Scientist: The target is ArsD, the arsenical resistance operon transcriptional repressor from Arthrobacter: MPAIRIYEDHADTGAGGPDTDQTLMDLADNVRHLQSLGADIVRYDLASEPAAFTQGEIVRMFMQHIGSKGLPLTTVDGITVGTGTYPNRQQLLTFAGLDKATQE

The starting antibody Fv, numbered sequentially along each chain, is: VH: QVQLQESGPGLVQPSQSLSITCTVSGFLDPDSIDHWVRQSPGKGLEWLGVIAFGGFAFYNAAFISRLSISKDNSKSQVFFKMNSLQTNDTAIYFCVRVDFTEKFTTYWGQGTLVTVSA VL: DVLMTQTPLSLPVSLGDQASISCRSSQTLTDFFGDGSLEWYLQKPGQSPKLLIYKVGERASGVPDRFSGSGSGTDFTLKISRVEAADLGVYYCFQPLQDQATFGGGTKLEIK

Computed backbone of the complex, before any changes:
Amino acid sequence: MPAIRIYEDHADTGAGGPDTDQTLMDLADNVRHLQSLGADIVRYDLASEPAAFTQGEIVRMFMQHIGSKGLPLTTVDGITVGTGTYPNRQQLLTFAGLDKATQE
Amino acid sequence: QVQLQESGPGLVQPSQSLSITCTVSGFLDPDSIDHWVRQSPGKGLEWLGVIAFGGFAFYNAAFISRLSISKDNSKSQVFFKMNSLQTNDTAIYFCVRVDFTEKFTTYWGQGTLVTVSA
Amino acid sequence: DVLMTQTPLSLPVSLGDQASISCRSSQTLTDFFGDGSLEWYLQKPGQSPKLLIYKVGERASGVPDRFSGSGSGTDFTLKISRVEAADLGVYYCFQPLQDQATFGGGTKLEIK
């Protein structure tokens, strides 16, 4: 399964609101669903898991050039596929290689 | 294969606004960030601002009151607008795309000369 | 603002010489994770700048190993072990930290 990693800053709620809260709830549900199908998805929060942000060159350079205000950052097998927005269900299915088998 | 092309007005009168469009080709990754940089004989390279894929932009404090950066990913274009130009804003303006896909690198356009003259 | 001061402003060399360019910052250039946050660019005559070094000492793809970056805190150095004609141009240090991103003033590497 492709390794999907989502790097987040939950402490940065100043850009959020009701729409951001719903987006994060949808993400949590979608991640749980795809994990139940065997997808390799891990979420990292900057405050809770800062060490995860130091282990990849791309994540480190993103943090140098943009910083936490540009999160979330999504990678698939270490390749950047999204910044600034959370992946939706269809995007996660595509990243995981499950989009034809799990369209419900 | 990645190419950036700046398209700007060339000549601008003092107090007018500057608009430059950066068109990116050969870059299929949907995710990137773009800087704007200018170069003048008296100041060398000068960083102006940066925009991320999600549309978050950060600006050099000296320019923040008159500069805006935006992008249209469906057209692979980044837009630069600066108000209230003066003659010391004469420079070559570059767009710069940062590539985060596998290994860090940057791609620069060839630049567009903007002359501010009465 | 972070001030970036490069020395010298002009560096005349003979081909084959070692060259050393200094960049000093008004603030420590350390990111949230403790890595140095400094890049080096070369602008050859008539060309756009190109990345040479990032994270103080990491060479970009295709950059020869005769280029090396070093330093920490506020003092950084780019060294060229054997200058070739293709290395002539203006060198800039750059720190990319968000809304404080700043270039140095440049160092022109030229033939004596």

Colleague: However plausible they seem, all the structures and binding effects here are computed, not measured.

Scientist: Light D35, in CDR-L1, forms a salt bridge with target R60. Does the D35->R mutant still hold onto the target as well as before?

Colleague: No, it is predicted to hold on less well, and the model cannot place it reliably. Putting a positive charge opposite R60 probably turns attraction into repulsion.

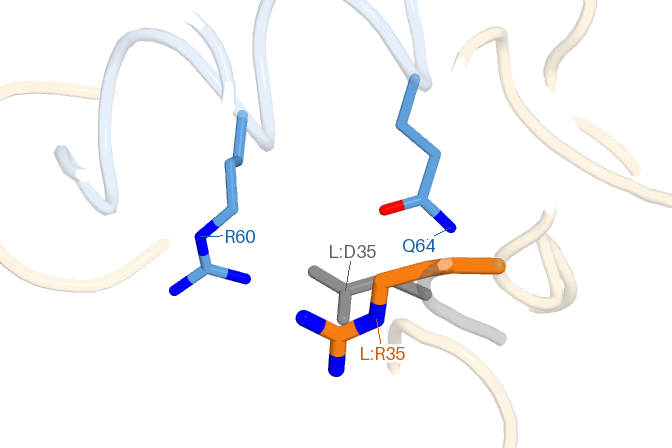
Light D35->R near target R60 and Q64, with the old side chain gray, the new one orange and target residues blue. Dashes in these pictures mark polar contacts in a single prediction; only those that persist from model to model count as bonds in the text.

Scientist: Heavy F104, in CDR-H3, lies against target M61 and H65, and light D31 hydrogen-bonds to target Q64. Say whether heavy F104->H/light D31->N raises binding.

Colleague: It doesn't; predicted binding falls, and the placement is again uncertain. A more polar ring may suit M61 poorly, but either mutation could be responsible.

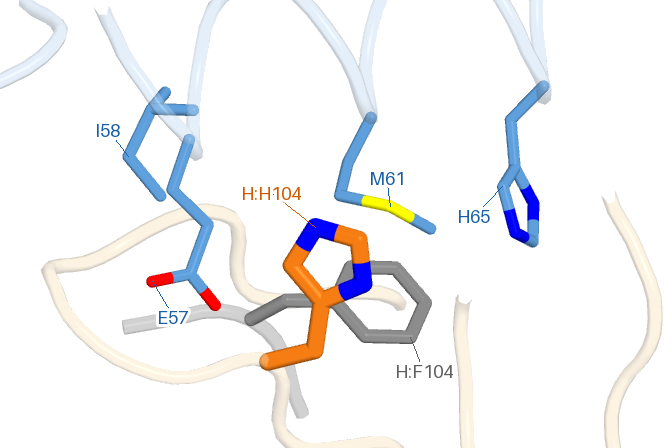
Heavy F104->H, laid onto the earlier pose, with target E57, I58, M61 and H65.

Scientist: Heavy F58, in CDR-H2, rests against target K69. Is F58->N predicted to improve on the baseline?

Colleague: Yes, by a large margin, and it becomes the baseline. N58 has no lasting contact itself, but heavy F56 now reaches target I66 and light F32 reaches target P50, while light Q98 leaves I66. Removing the bulky ring may let the antibody settle better.

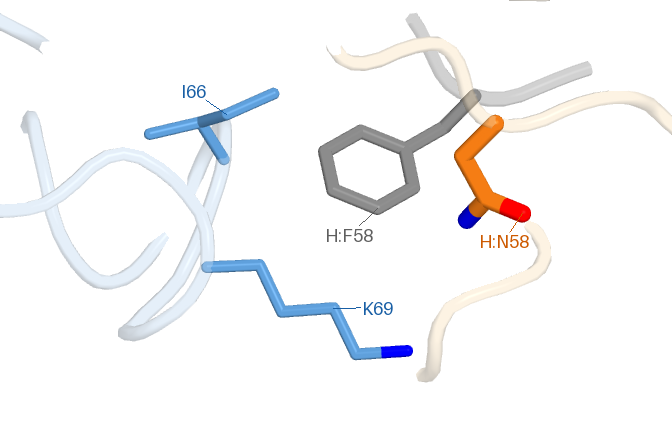
Heavy F58->N with target I66 and K69.

Scientist: Heavy F53, in the same loop, only grazes target T83. Does F53->H bring stronger binding?

Colleague: No, predicted binding weakens. Histidine grazes T83 too, so the local contact explains little. Among changes elsewhere, the new heavy F56 and light F32 contacts disappear, which may matter more.

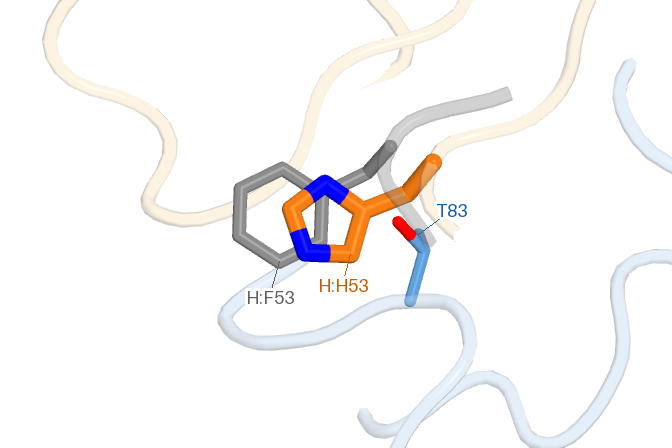
Heavy F53->H with target T83.

Scientist: Heavy V98, in CDR-H3, brushes target H65. What does V98->E do to binding strength?

Colleague: Predicted strength is essentially unaffected, so the baseline stays. Glutamate hydrogen-bonds to H65 and the antibody repositions, with heavy I33 trading target F62 and I66 for M61 and H65. The cost of burying a charge may cancel the new bond.

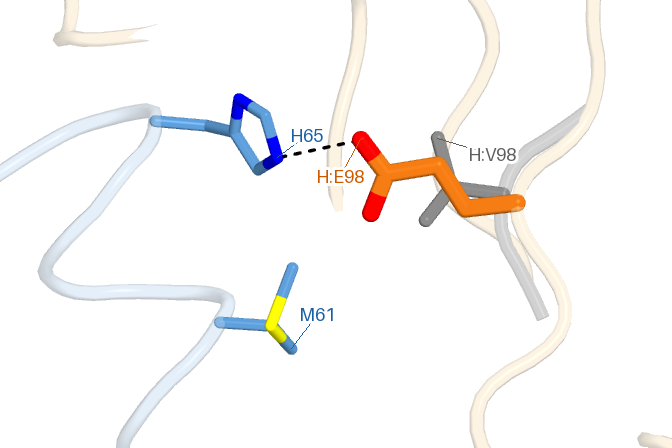
Heavy V98->E with target M61 and H65, the old binder laid onto the new pose.

Scientist: Heavy F100, also in CDR-H3, contacts target M61, F62 and H65, and its backbone hydrogen-bonds to T80. Does the F100->I mutant hold on as well?

Colleague: No, less well in the prediction. The binder moves, and isoleucine touches target I58 and M61, without the T80 bond. In this baseline, the smaller, branched side chain seems a poor substitute for the ring.

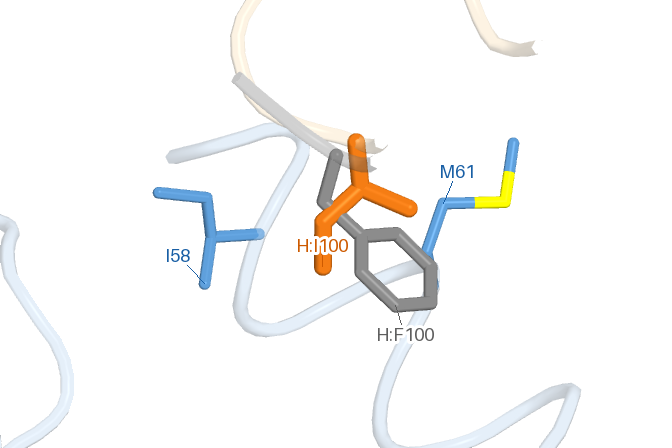
Heavy F100->I with target I58 and M61, the old binder laid onto the new pose.

Scientist: Heavy D31, in CDR-H1, touches target G82 and T83, while light Q98, in CDR-L3, has no persistent partner. Does heavy D31->N/light Q98->E raise binding?

Colleague: It is predicted to, and both mutations join the baseline. In a rearranged complex, heavy N31 touches target I58 and hydrogen-bonds to T80 and the backbone of G78 and T80. Light E98 meets target I66 and G67 and bonds backbone to backbone with Q64. Unlike aspartate, asparagine can donate hydrogen bonds to backbone carbonyls, which may help, though the credit cannot be divided.

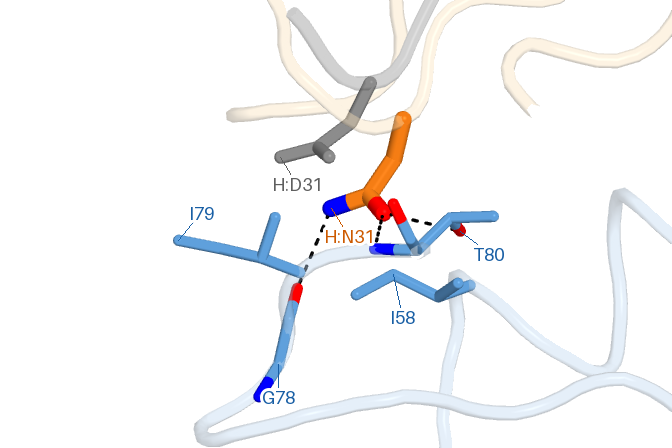
Heavy D31->N with target I58, G78, I79 and T80, the old binder laid onto the new pose.

Scientist: Heavy F56, in CDR-H2, now covers target I66, K69, G70 and T83, with a backbone bond to T83. Light D35 still pairs with target R60. Is heavy F56->V/light D35->I an improvement?

Colleague: No, a predicted step backward. Valine keeps only I66 and G70, and isoleucine touches R60 without a charge to pair with it. Either loss could outweigh the salt bridge that appears between light K55 and target E57.

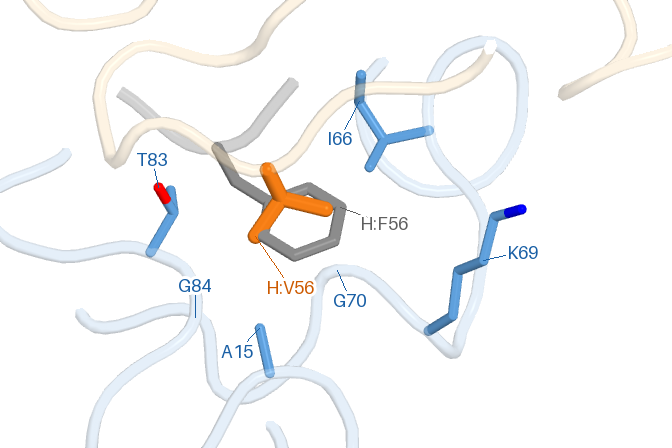
Heavy F56->V with target A15, I66, K69, G70, T83 and G84.

Scientist: Heavy F100 now sits against target E57, I58 and M61. Does F100->L give stronger binding?

Colleague: No, modelled binding weakens. Leucine contacts M61 and F62 instead, and several neighboring contacts change. Being hydrophobic is apparently not enough here; shape seems to count.

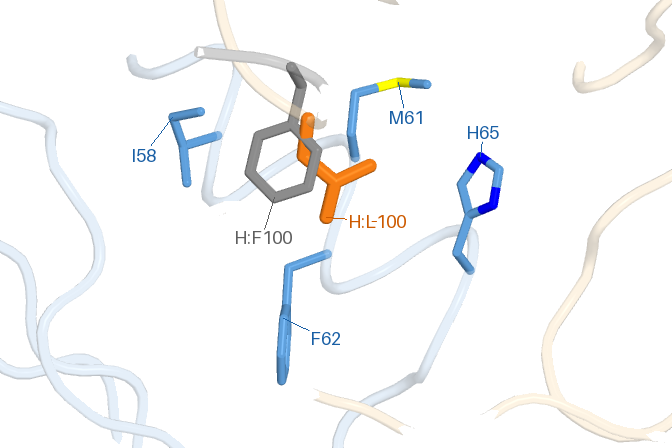
Heavy F100->L with target I58, M61, F62 and H65, the old binder laid onto the new pose.

Scientist: Heavy N58 now hydrogen-bonds to the backbone of target I66. What is the impact of N58->T?

Colleague: Computed binding is about unchanged, and N58 stays. Threonine just skims I66, so that bond looks dispensable. The earlier gain here probably owes more to shedding the ring than to asparagine itself.

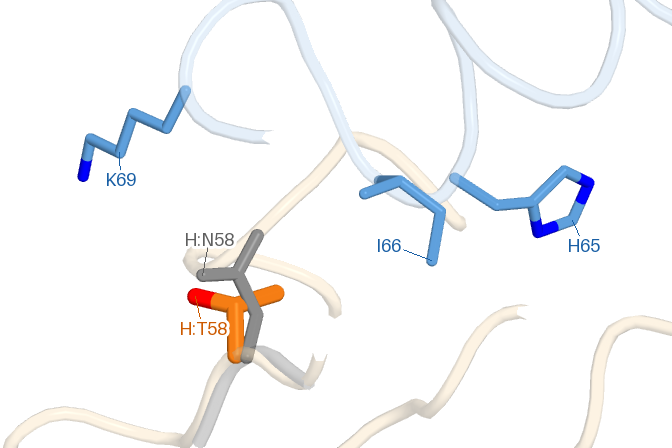
Heavy N58->T with target H65, I66 and K69.

Scientist: In CDR-L3, light P96 lies against target Q64 and H65, and light D99 forms a salt bridge with target K69. Does the P96->I/D99->G mutant hold on as well?

Colleague: Yes, and even better by prediction, so it is the new baseline. The salt bridge goes, but I96 keeps proline's contacts, and both new residues hydrogen-bond to Q64 through their backbones. Light E98 also gains bonds to target S68. Replacing proline frees a backbone NH and glycine adds flexibility, so together they may let the loop fit closer.

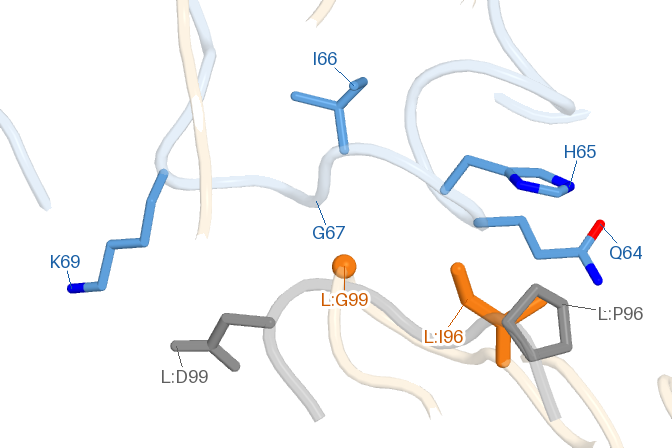
Light P96->I/D99->G with target Q64, H65, I66, G67 and K69.

Scientist: Light F32, in CDR-L1, touches target P50, while light E58, in CDR-L2, has no regular contact. Say whether F32->R/E58->N raises binding.

Colleague: It doesn't; predicted binding is flat, and neither is kept. Arginine only brushes target L46, M63 and S68, and light N58 stays unengaged. The P50 contact appears expendable.

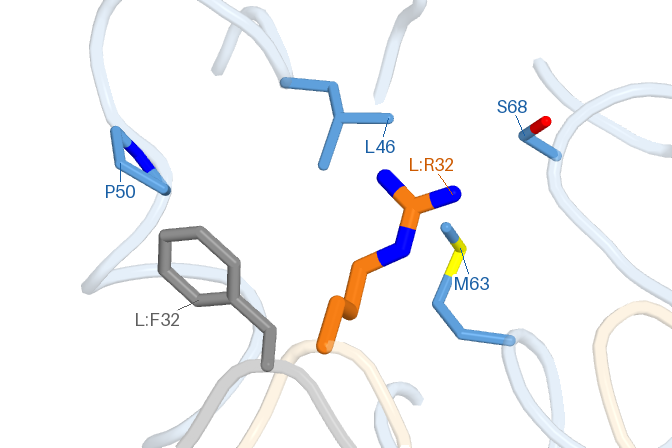
Light F32->R with target L46, P50, M63 and S68.

Scientist: Heavy F100 still meets target E57, I58 and M61, and light Q100, in CDR-L3, holds nothing consistently. Is heavy F100->Y/light Q100->R an improvement?

Colleague: No, they come out roughly equal in the prediction. Tyrosine keeps the same partners, presumably because it keeps the ring, and arginine finds no lasting one.

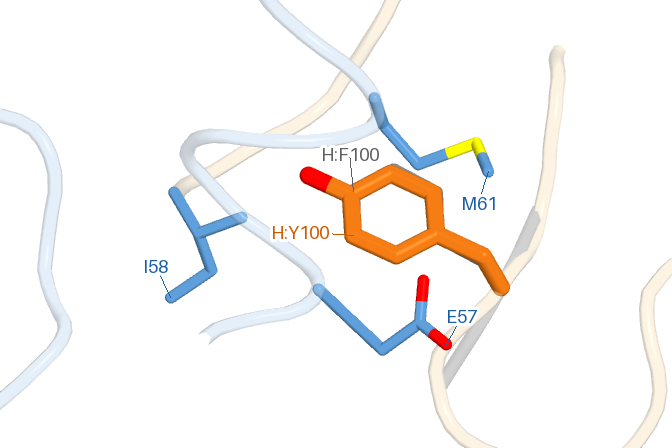
Heavy F100->Y with target E57, I58 and M61.

Scientist: Heavy I33, in CDR-H1, contacts target M61 and H65. Does I33->V strengthen binding?

Colleague: No, predicted binding about matches the baseline. Valine touches H65 and I66, while heavy F100 trades target E57 and I58 for H65. The hydrophobic side chains seem able to rearrange around the missing methyl group.

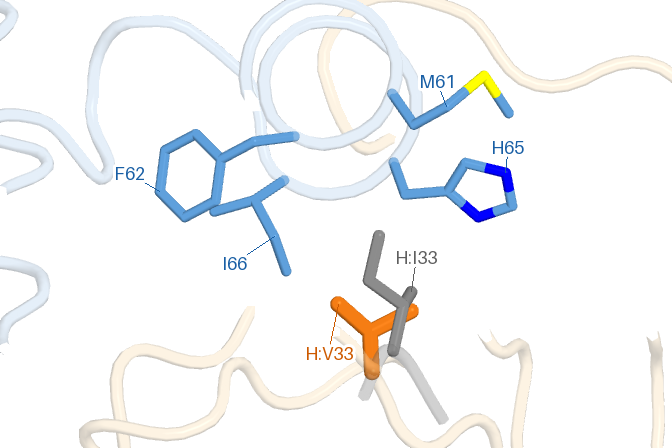
Heavy I33->V with target M61, F62, H65 and I66.

Scientist: Heavy F53 now skims target T80, and heavy F100 has its baseline partners. What is the impact of F53->L/F100->Y?

Colleague: Predicted strength hardly changes. Leucine settles against T80, tyrosine again preserves the ring's contacts, and the backbone of heavy G55 bonds to target T83. Position 53 may prefer a nonpolar side chain without needing a ring, although histidine went into a different baseline.

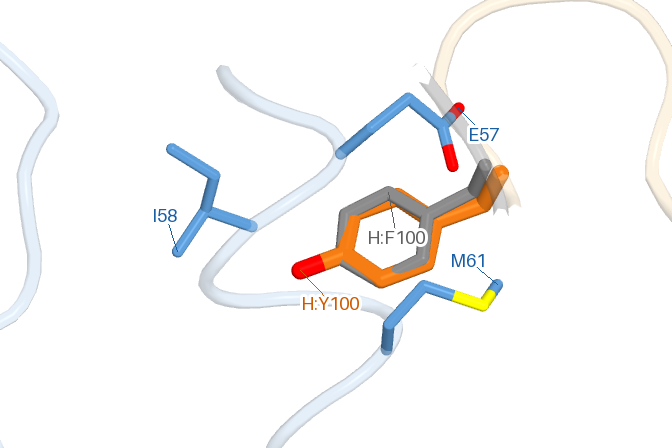
Heavy F100->Y with target E57, I58 and M61.

Scientist: Light S37, in CDR-L1, makes glancing contact with target Q64. Does the S37->V mutant hold on as well?

Colleague: Yes, just as well in the model. Valine's contact is equally slight, suggesting that the serine hydroxyl contributes little.

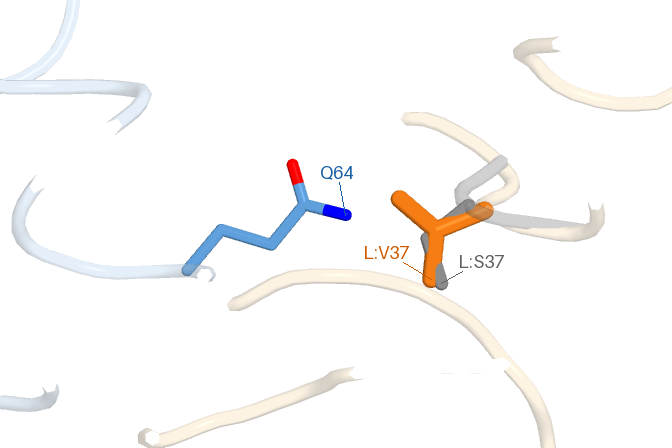
Light S37->V with target Q64.

Scientist: The baseline still has heavy I33 on target M61 and H65, and heavy F100 on E57, I58 and M61. Does I33->V/F100->I raise binding?

Colleague: It doesn't; computed binding is flat. Valine takes H65 and I66, and isoleucine keeps I58 and M61. Light I96 loses target Q64, while light K55 pairs with target E57. Since F100->I is unfavorable in the earlier baseline, the need for a ring evidently depends on its surroundings.

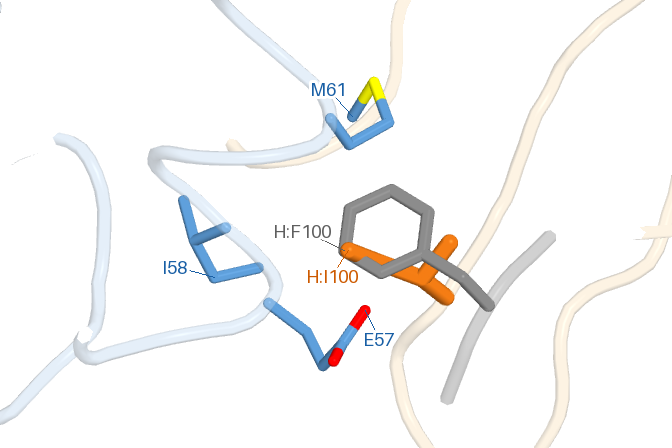
Heavy F100->I with target E57, I58 and M61.

Scientist: Which design is best overall?

Colleague: The one carrying heavy D31->N/F58->N and light P96->I/Q98->E/D99->G. It is predicted to bind far better than the start, with a confidently modelled interface: VH: QVQLQESGPGLVQPSQSLSITCTVSGFLDPNSIDHWVRQSPGKGLEWLGVIAFGGFANYNAAFISRLSISKDNSKSQVFFKMNSLQTNDTAIYFCVRVDFTEKFTTYWGQGTLVTVSA VL: DVLMTQTPLSLPVSLGDQASISCRSSQTLTDFFGDGSLEWYLQKPGQSPKLLIYKVGERASGVPDRFSGSGSGTDFTLKISRVEAADLGVYYCFQILEGQATFGGGTKLEIK

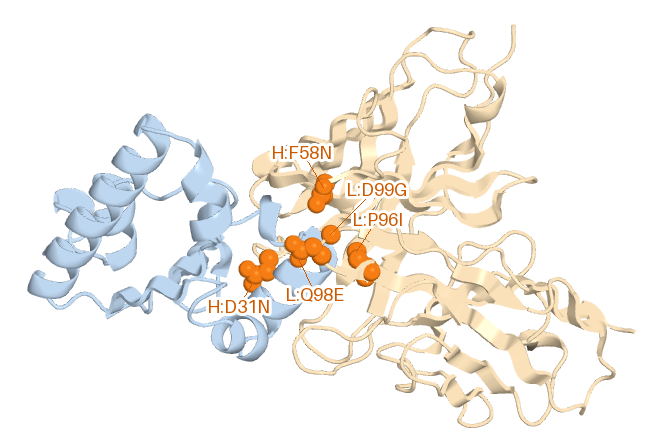
The final complex, with the target pale blue, the binder pale orange and side chains that differ from the start as orange spheres.

Scientist: So what does this target want from a binder?

Colleague: The predictions favor hydrophobic cover over its helical surface at I58, M61, F62, H65 and I66. That means phenylalanine or tyrosine at heavy 100, isoleucine or valine at heavy 33, and probably keeping the rings at heavy 56 and 104.

Around that patch, they favor polar partners: aspartate at light 35 for target R60, heavy H35 for target H65, asparagine at heavy 31 for target G78 and T80, and light I96, E98 and G99 together for target Q64 and S68. Heavy 58 does well with a small polar side chain.

They argue against a positive charge facing R60, phenylalanine at heavy 58, histidine at heavy 53 and leucine at heavy 100, where isoleucine is also risky. An extra hydrogen bond alone, as at heavy 98, need not improve predicted binding.